# Designing an antibody against a Type I restriction enzyme M protein

The target, a Type I restriction enzyme M protein or one domain of it: MKARFTTEQPAVSWQPLDNGKVDVTICLNGQEVTEEITQTVEKEQEVTHTETYWEYDFHQFREKAENISQDKVLSKPENYLDYEPVPEKTLEQTVAEQNEQIRMLTECLMEMSEAVYE

The starting antibody Fv: VH: QVQLQESGPGLVKPSETLSLTCTVSGGSVSSYAWSWIRQPPGKGLEWIGYINPKGYLNYNPSLKSRVTISVDTAKNQFSLNLNSVTAADTAVYYCARNEYDPQFAYYYNNWFDVWGQGTPVTVSS VL: DIVMTQSPLSLPVTPGEPASMSCRSSQSEKDKSYNPLPDWYLQKPGQSPQLLIYLLSKQASGVSDRFSGSGSGTNFTLKISRVEAEDVGVYYCMQSVRGLSTFGPGTKVDIK

Backbone model:
């Protein structure tokens, strides 16, 4: 992915959030680029001007701080250009875990019931 | 807080010009870029165009031949003219403020952080 | 020119459930997109659209942290960690490229 900025960017931007997550931005292989831009001034007239940007290989994501290491990102940021955050559990996954807990508790209660029988 | 309010006639005859005005309060029309956006009944949003603080304009290519957006700094307003309207131009029309982050190139990244309430326009005989 | 698509077009939900919807931008090789940082808007019934997420993942002022945006390549996702009744409405993604803004068709979120 590419992104253009008006100023140079650090290779890694690490912004902790107050909900236990972190915003990470990766900007690598930067180069200065110049683009000629034509825009309309009044409906009948066009103006051409140049704008200069810094263009990077770019990725931005949000992750739980416990799932990602700042030191590893800083040491090898190129490994994070295609990083996908760990998925959160779905309702179906949560229900499946709760059902398994219910089954385990039911088995425990049946075993306790047998022990008390005597 | 910046507030936007659309005004103009709610009924326009086919082939005539639709003219709308957006009044900006709580801020200066000269400080931001401003957009017009429309929504036909039961349909999605369609961006019409913007004007930026330097007076530069961009228009949706599908509408460009019929659209004029302008600013009146004395009245703190910006306006939309859409020529030669048909029934397809029936929609709710919104004005909106374009915002951007100075670290990013404005030409590539802007969003609409303030919207007017919208004004319905019907094109009918 | 960019074409924005959204999936699903209709998303029935129950309060308390998580919700997820996606947005994709497509473009020709000649019109390569830069800055793949879409914005997301919610239009509640009878209201103007309101900004939720800008620059891919940043929350607009006053927007709950239940809303999160993410993406990879030209594929973007909006998530609601726990749906509330006031989240009903149509969610639009939008991208600006070379001075042109393009909205997706919207994902309508309704309570079951």
């Amino acid at each position: 992915m590419k992104a253009r900025f008006t100023t140079e960017q650090p290779a890694v931007s690490w912004q902790p959030l107050d909900n236990g997550k972190v915003d990470v931005t990766i900007c690598l292989n930067g180069q200065e680029v110049t683009e000629e831009i034509t825009q309309t001034v009044e409906k009948e007239q066009e103006v051409t001007h140049t704008e200069t940007y810094w263009e990077y290989d770019f990725h931005q994501f949000r992750e739980k701080a416990e799932n990602i290491s700042q030191d590893k990102v800083l040491s090898k940021p190129e490994n994070y250009l295609d990083y996908e955050p760990v998925p959160e559990k779905t309702l179906e996954q949560t229900v499946a875990e709760q059902n398994e807990q219910i089954r385990m508790l039911t088995e425990c209660l049946m075993e306790m019931s047998e022990a008390v029988y005597e | 807080q910046v507030q936007l309010q659309e005004s103009g006639p709610g009924l326009v005859k086919p082939s005539e010009t639709l003219s709308l005005t957006c009044t900006v309060s709580g801020g200066s029309v000269s400080s931001y870029a401003w957009s017009w956006i429309r929504q036909p009944p039961g349909k999605g949003l369609e961006w019409i165009g913007y004007i930026n603080p330097k007076g530069y304009l961009n228009y949706n290519p599908s509408l460009k031949s019929r659209v004029t957006i302008s600013v009146d700094t004395a009245k703190n307003q910006f306006s939309l003219n859409l020529n030669s309207v048909t029934a397809a131009d029936t929609a709710v029309y919104y004005c909106a403020r374009n915002e951007y982050d100075p670290q990013f190139a404005y030409y590539y990244n802007n969003w609409f952080d303030v919207w007017g309430q919208g004004t319905p326009v019907t094109v009918s005989s | 020119d960019i074409v924005m698509t959204q999936s699903p077009l209709s998303l029935p939900v129950t309060p308390g459930e998580p919700a997820s919807m996606s947005c994709r931008s497509s473009q020709s090789e000649k019109d390569k997109s830069y800055n793949p940082l879409p914005d997301w808007y919610l239009q509640k019934p009878g209201q103007s659209p309101q900004l939720l997420i800008y620059l891919l993942s940043k929350q607009a002022s006053g927007v709950s942290d239940r809303f999160s945006g993410s993406g990879s390549g030209t594929n973007f996702t909006l998530k609601i960690s726990r749906v509330e009744a006031e989240d009903v409405g149509v969610y639009y993604c939008m991208q600006s490229v070379r001075g042109l803004s393009t909205f997706g068709p919207g994902t309508k979120v309704d309570i079951k």

Antibody residues carry H: or L: for the heavy or light chain and are numbered sequentially along each; target residues have no prefix. All structures here are model-generated, and their binding effects are predicted, not measured.

The site consists mostly of strands. At the start, CDR-H2 lies against Gln39, Thr40 and Val41, while CDR-H3 meets Arg4, Phe5, Thr6, Glu35, Ile37 and Tyr53. The light chain reaches Lys2, Arg4, Glu35 and Phe58.

## CDR-H2 and CDR-L1

Is it true that the H:L57K mutant and the starting design bind about equally? No, the mutant is predicted to bind better and becomes the best design so far. Like leucine, H:Lys57 rests on Thr40 and shares a backbone hydrogen bond with it, but it also forms a salt bridge with Glu44. Nearby, H:Asn58 gains a hydrogen bond to Gln39, and H:Tyr59 one to Glu44. Lysine probably suits this spot because its long stem preserves the packing while its charged tip reaches the acid.

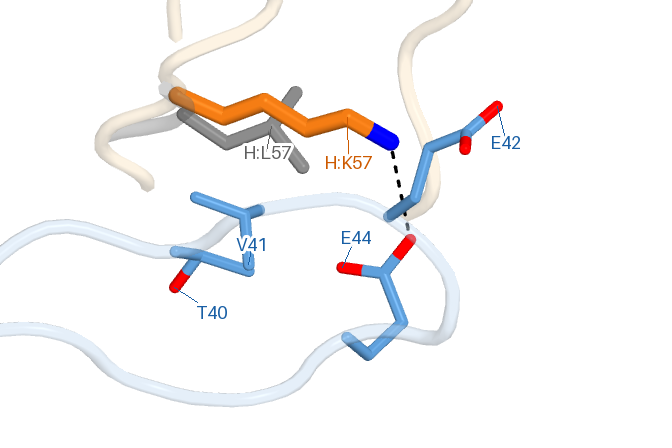
H:L57K beside Thr40, Val41, Glu42 and Glu44, with the old side chain gray, the new one orange and target residues blue. These views use one predicted model apiece and draw its polar contacts as dashes; a bond that most other predictions lack is treated as absent in the text.

What does L:S33D do to binding? It impairs predicted binding and is dropped. Serine only grazes Lys2, whereas aspartate packs against it and makes a backbone hydrogen bond, though no salt bridge. L:Asn35 also settles on Met1. Losing the bond from H:Asn58 to Gln39 may offset these gains, but the contacts offer no clear explanation.

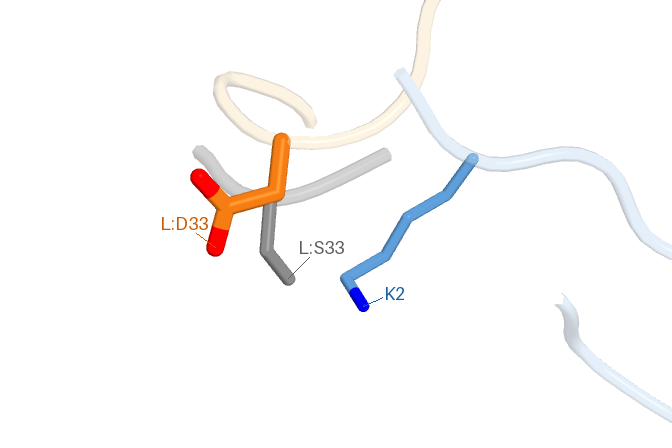
L:S33D beside Lys2.

## CDR-H3 and the surrounding loops

With budget only for mutants that improve binding, does H:A105Y qualify? It does not, as predicted binding goes down. H:Ala105 lies against Arg4 and Tyr53 and shares a backbone hydrogen bond with Arg4. Tyrosine keeps all of this and reaches Phe5 and Glu51 too. More contact need not mean a better fit: the ring may crowd a place where the two backbones run close together.

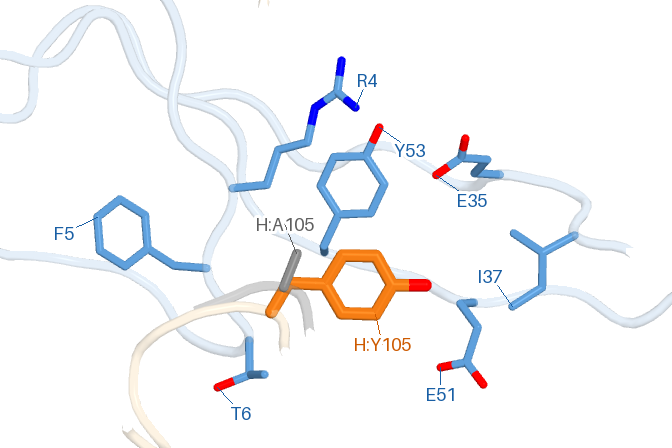
H:A105Y among Arg4, Phe5, Glu51 and Tyr53.

Does a mutant with H:Y56I and H:A105V bind about as well as the best design so far? No, it is predicted to bind worse. H:Tyr56 covers Gln39, Val41 and His49, but isoleucine reaches only Gln39. H:Val105 adds contact with Phe5 and Thr6, while H:Tyr50 and H:Asn58 lose their hydrogen bonds to Gln39. Either substitution could be responsible.

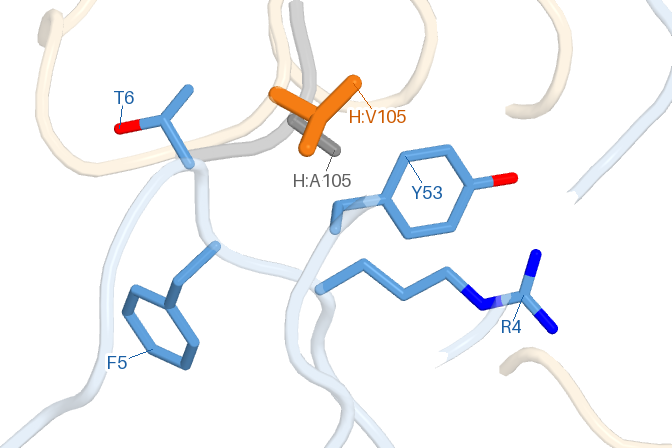
H:A105V among Arg4, Phe5, Thr6 and Tyr53.

How do H:Y59R and H:F104S together affect binding? They impair it severely in the prediction, and the mutant cannot be placed reliably on the target. Two aromatic rings go at once: H:Tyr59, which lies against Glu44 and hydrogen-bonds to it, and H:Phe104, which rests on Phe5. Serine is a poor substitute for a large nonpolar surface, but the blame cannot be divided.

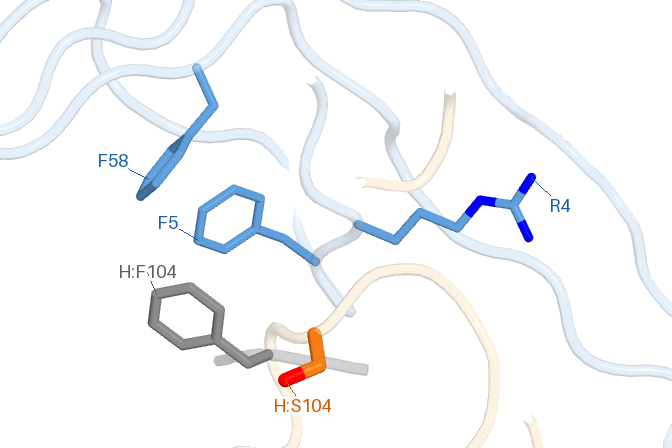
H:F104S, laid onto the earlier design's pose, near Arg4, Phe5 and Phe58.

Would L:L55H with L:R98W earn a place on a budget reserved for improvements? No, predicted binding falls. Position L:55 only brushes Gln60 with either side chain. Tryptophan at L:98 lies against Glu35 and Ile37 but cannot replace arginine's salt bridge to Glu35, and H:Tyr50 and H:Asn58 both let go of Gln39. The missing charge is a plausible cause, though it is not isolated here.

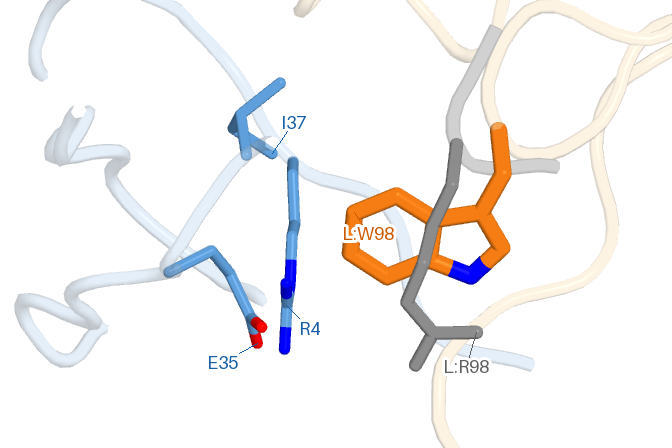
L:R98W near Arg4, Glu35 and Ile37.

Is it true that H:F104I with L:L55T leaves binding about the same? No, this mutant is predicted to bind far worse. H:Ile104 still touches Phe5, L:Thr55 remains at the fringe of Gln60, and L:Asn35 gains contact with Met1. These contacts do not account for so large a drop.

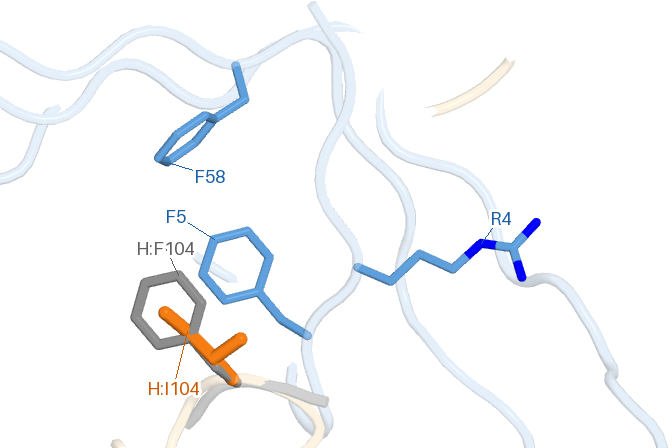
H:F104I near Arg4, Phe5 and Phe58.

What happens to binding with H:Y59L and H:Y108W? It is predicted to weaken sharply, and no dependable pose emerges. Each tyrosine lies against a glutamate and hydrogen-bonds to it, H:Tyr59 with Glu44 and H:Tyr108 with Glu35. Neither replacement has a hydroxyl, so losing these bonds may matter, separately or together.

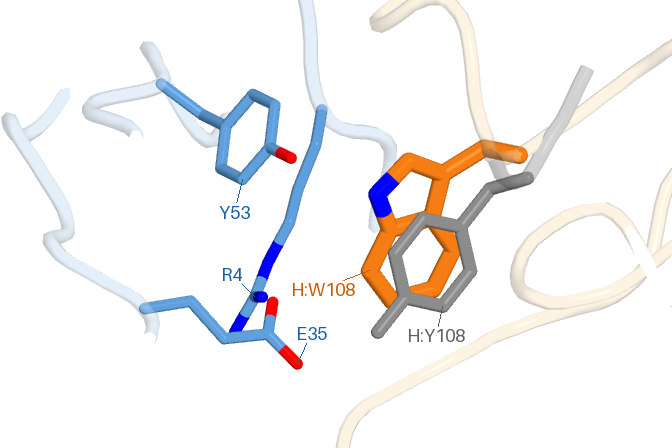
H:Y108W near Arg4, Glu35 and Tyr53.

If only stronger binders are worth making, does L:R98Y qualify? It does not; predicted binding declines. Tyrosine touches Glu35 but gives up arginine's salt bridge and its contact with Ile37, and H:Asn58 loses its bond to Gln39. With tryptophan also faring poorly in its double mutant, the likely lesson is that Glu35 prefers a positive partner at L:98.

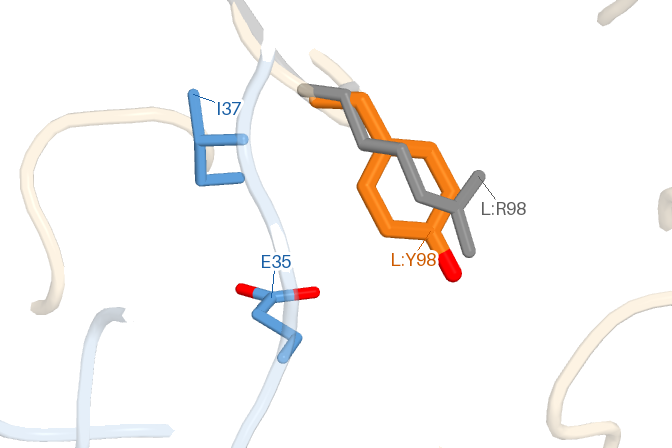
L:R98Y beside Glu35 and Ile37.

Do H:A105L and L:S57N together match the best design so far? No, predicted binding is far worse. H:Leu105 holds Arg4 but loses Tyr53. L:Asn57 packs against Arg62 and gains a backbone hydrogen bond, where serine hardly makes contact. Meanwhile H:Tyr50 and H:Asn58 release Gln39, and L:Tyr34 leaves Lys2. Crowding at H:105 would fit all three larger residues tried there, although only tyrosine is tested alone.

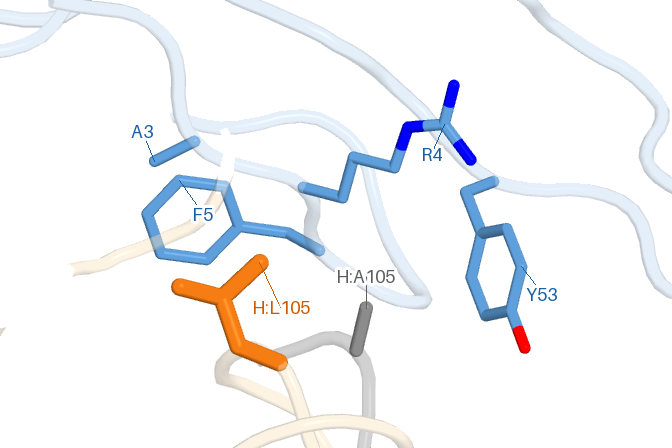
H:A105L among Ala3, Arg4, Phe5 and Tyr53.

## The loops facing the N-terminal strand and Glu35 to Glu44

What is the effect of L:Y34F with L:P36G? The pair enhances predicted binding and joins H:L57K in the best design so far. Phenylalanine covers Lys2, Ala3 and Arg4 just as tyrosine does, and neither proline nor glycine at L:36 touches the target consistently. The contacts leave the gain unexplained. Glycine may let CDR-L1 settle more comfortably, but neither substitution is tested alone.

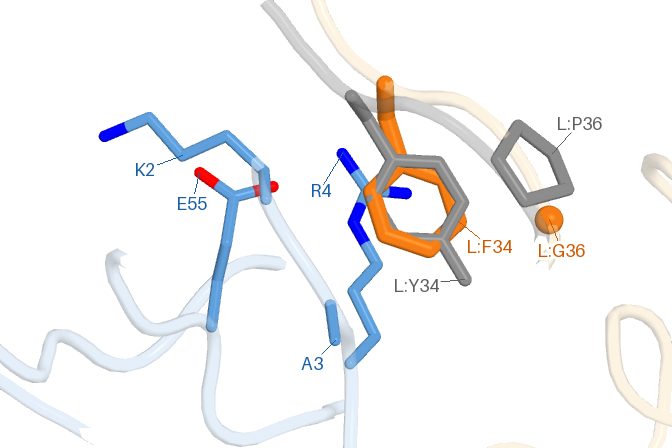
L:Y34F and L:P36G, shown with Lys2, Ala3, Arg4 and Glu55.

Does H:Y106F with H:Y108A merit funding as an improvement? No, predicted binding goes down. Position H:106 has no lasting target contact either way, while alanine at H:108 gives up both the packing and the hydrogen bond with Glu35. H:Ala105 also loses its packing on Arg4, L:Arg98 its packing on Glu35, and L:Leu55 a backbone bond to Gln60. Removing the H:108 ring is the likelier cause, though the pairing leaves doubt.

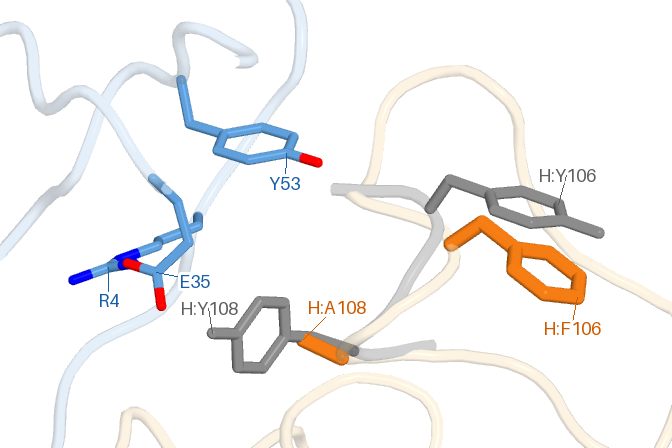
H:Y108A and H:Y106F, shown with Arg4, Glu35 and Tyr53.

Is it true that the H:G55D mutant and the best design so far bind about equally? Yes, their predicted binding is similar, so glycine stays. It only skims Thr40 and Val41. Aspartate puts a negative charge near Glu42, and H:Thr68 loses contact with Glu44. This peripheral position may be exposed enough for water to soften the repulsion.

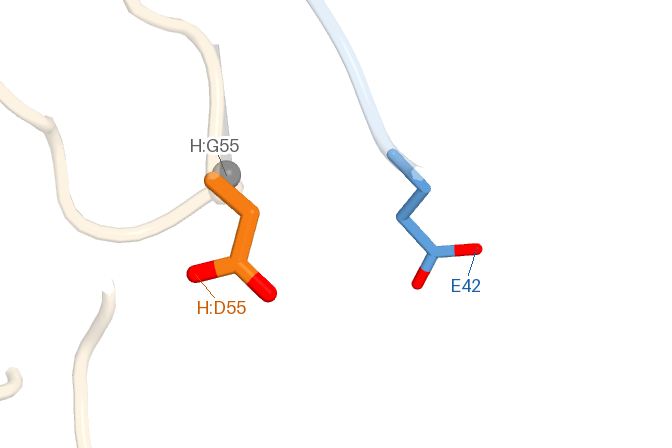
H:G55D near Glu42.

How does H:P102L change binding? It weakens it in the prediction. The backbone hydrogen bond to Thr6 survives, but H:Tyr107 loses its bond and packing with Gln39, and L:Leu56 leaves Met1. Since the losses lie elsewhere, proline probably helps by holding CDR-H3 in shape.

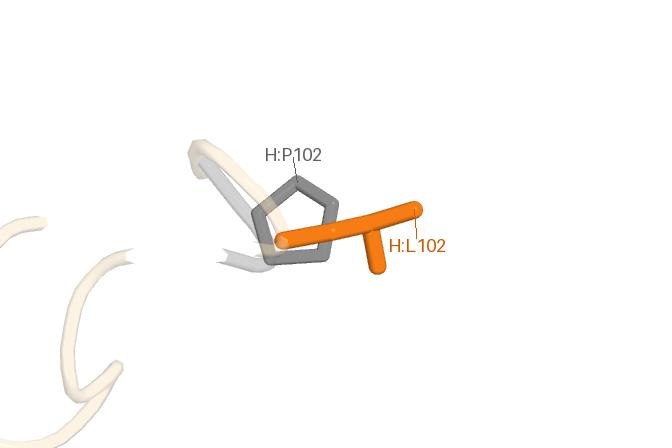
H:P102L, with no target residue close enough to be drawn.

Does H:Y56I with L:F34Y qualify for a budget limited to gains? It does not, because predicted binding is flat. H:Ile56 keeps Gln39 but loses Val41, while the restored L:Tyr34 adds a hydrogen bond to the backbone of Arg4. Elsewhere, L:Arg98 gains Ile37, and the bonds from H:Tyr50 to Gln39 and L:Leu55 to Gln60 disappear. Both substitutions may be tolerated, or their effects may cancel.

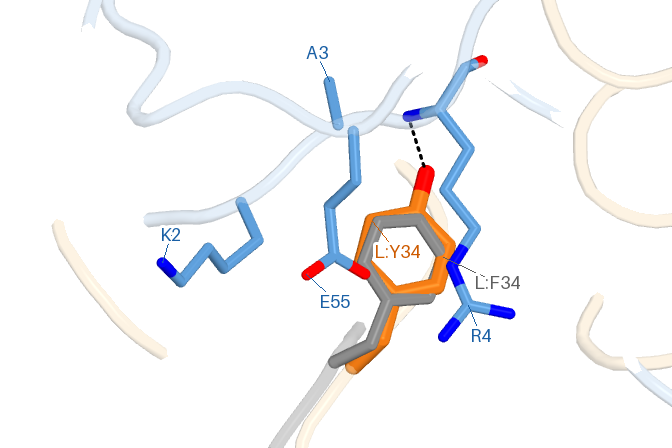
L:F34Y near Lys2, Ala3, Arg4 and Glu55.

Does H:F104I alone bind about as well as the best design so far? No, it is predicted to bind worse. In this design H:Phe104 touches both Phe5 and Phe58, whereas isoleucine reaches only Phe5. A flat ring seems better suited to spanning the two aromatics, which also fits the poor showing of both double mutants that replace it.

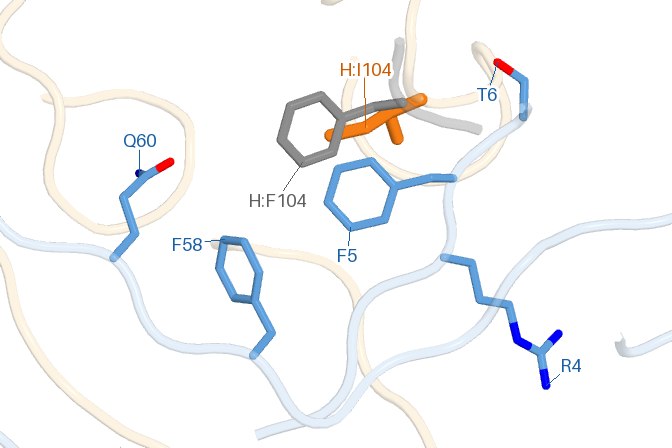
H:F104I among Arg4, Phe5, Thr6, Phe58 and Gln60.

## What this target wants

The best design overall carries H:L57K, L:Y34F and L:P36G. It is predicted to bind far better than the start, with moderate confidence in the modelled interface.

Its sequence: VH: QVQLQESGPGLVKPSETLSLTCTVSGGSVSSYAWSWIRQPPGKGLEWIGYINPKGYKNYNPSLKSRVTISVDTAKNQFSLNLNSVTAADTAVYYCARNEYDPQFAYYYNNWFDVWGQGTPVTVSS VL: DIVMTQSPLSLPVTPGEPASMSCRSSQSEKDKSFNGLPDWYLQKPGQSPQLLIYLLSKQASGVSDRFSGSGSGTNFTLKISRVEAEDVGVYYCMQSVRGLSTFGPGTKVDIK

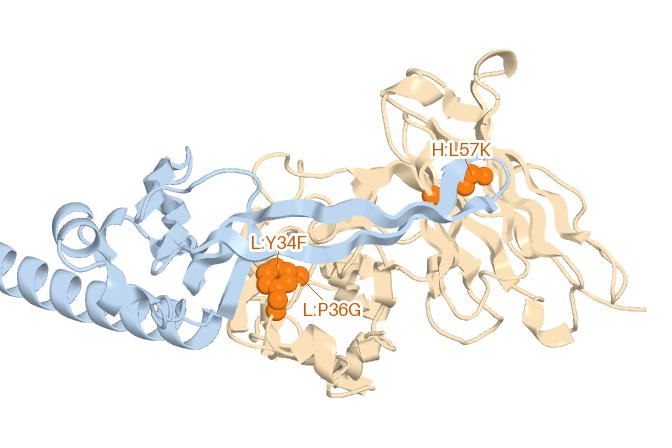
The whole final complex, with the target pale blue, the binder pale orange and side chains that differ from the start as orange spheres.

The predictions favor positive charges facing the target's glutamates: H:Lys57 at Glu44 and L:Arg98 at Glu35. H:Tyr59 and H:Tyr108 hydrogen-bond to those same acids and look worth keeping, though each is replaced only in double mutants. Framework H:Lys64 adds a salt bridge to Glu46, and H:Tyr50 and H:Tyr107 bond to Gln39.

Along the N-terminal strand, the predictions favor proline at H:102, an aromatic ring at H:104 for Phe5 and Phe58, and a small residue at H:105, with the backbones of H:Gln103 and H:Ala105 pairing with Thr6 and Arg4. In CDR-L1 they favor a ring at L:34 over Lys2 to Arg4 together with glycine at L:36, although tyrosine may serve as well as phenylalanine.

The changes they disfavor are bulk at H:105, loss of the ring at H:104 or the proline at H:102, an aromatic in place of L:Arg98, and aspartate at L:33.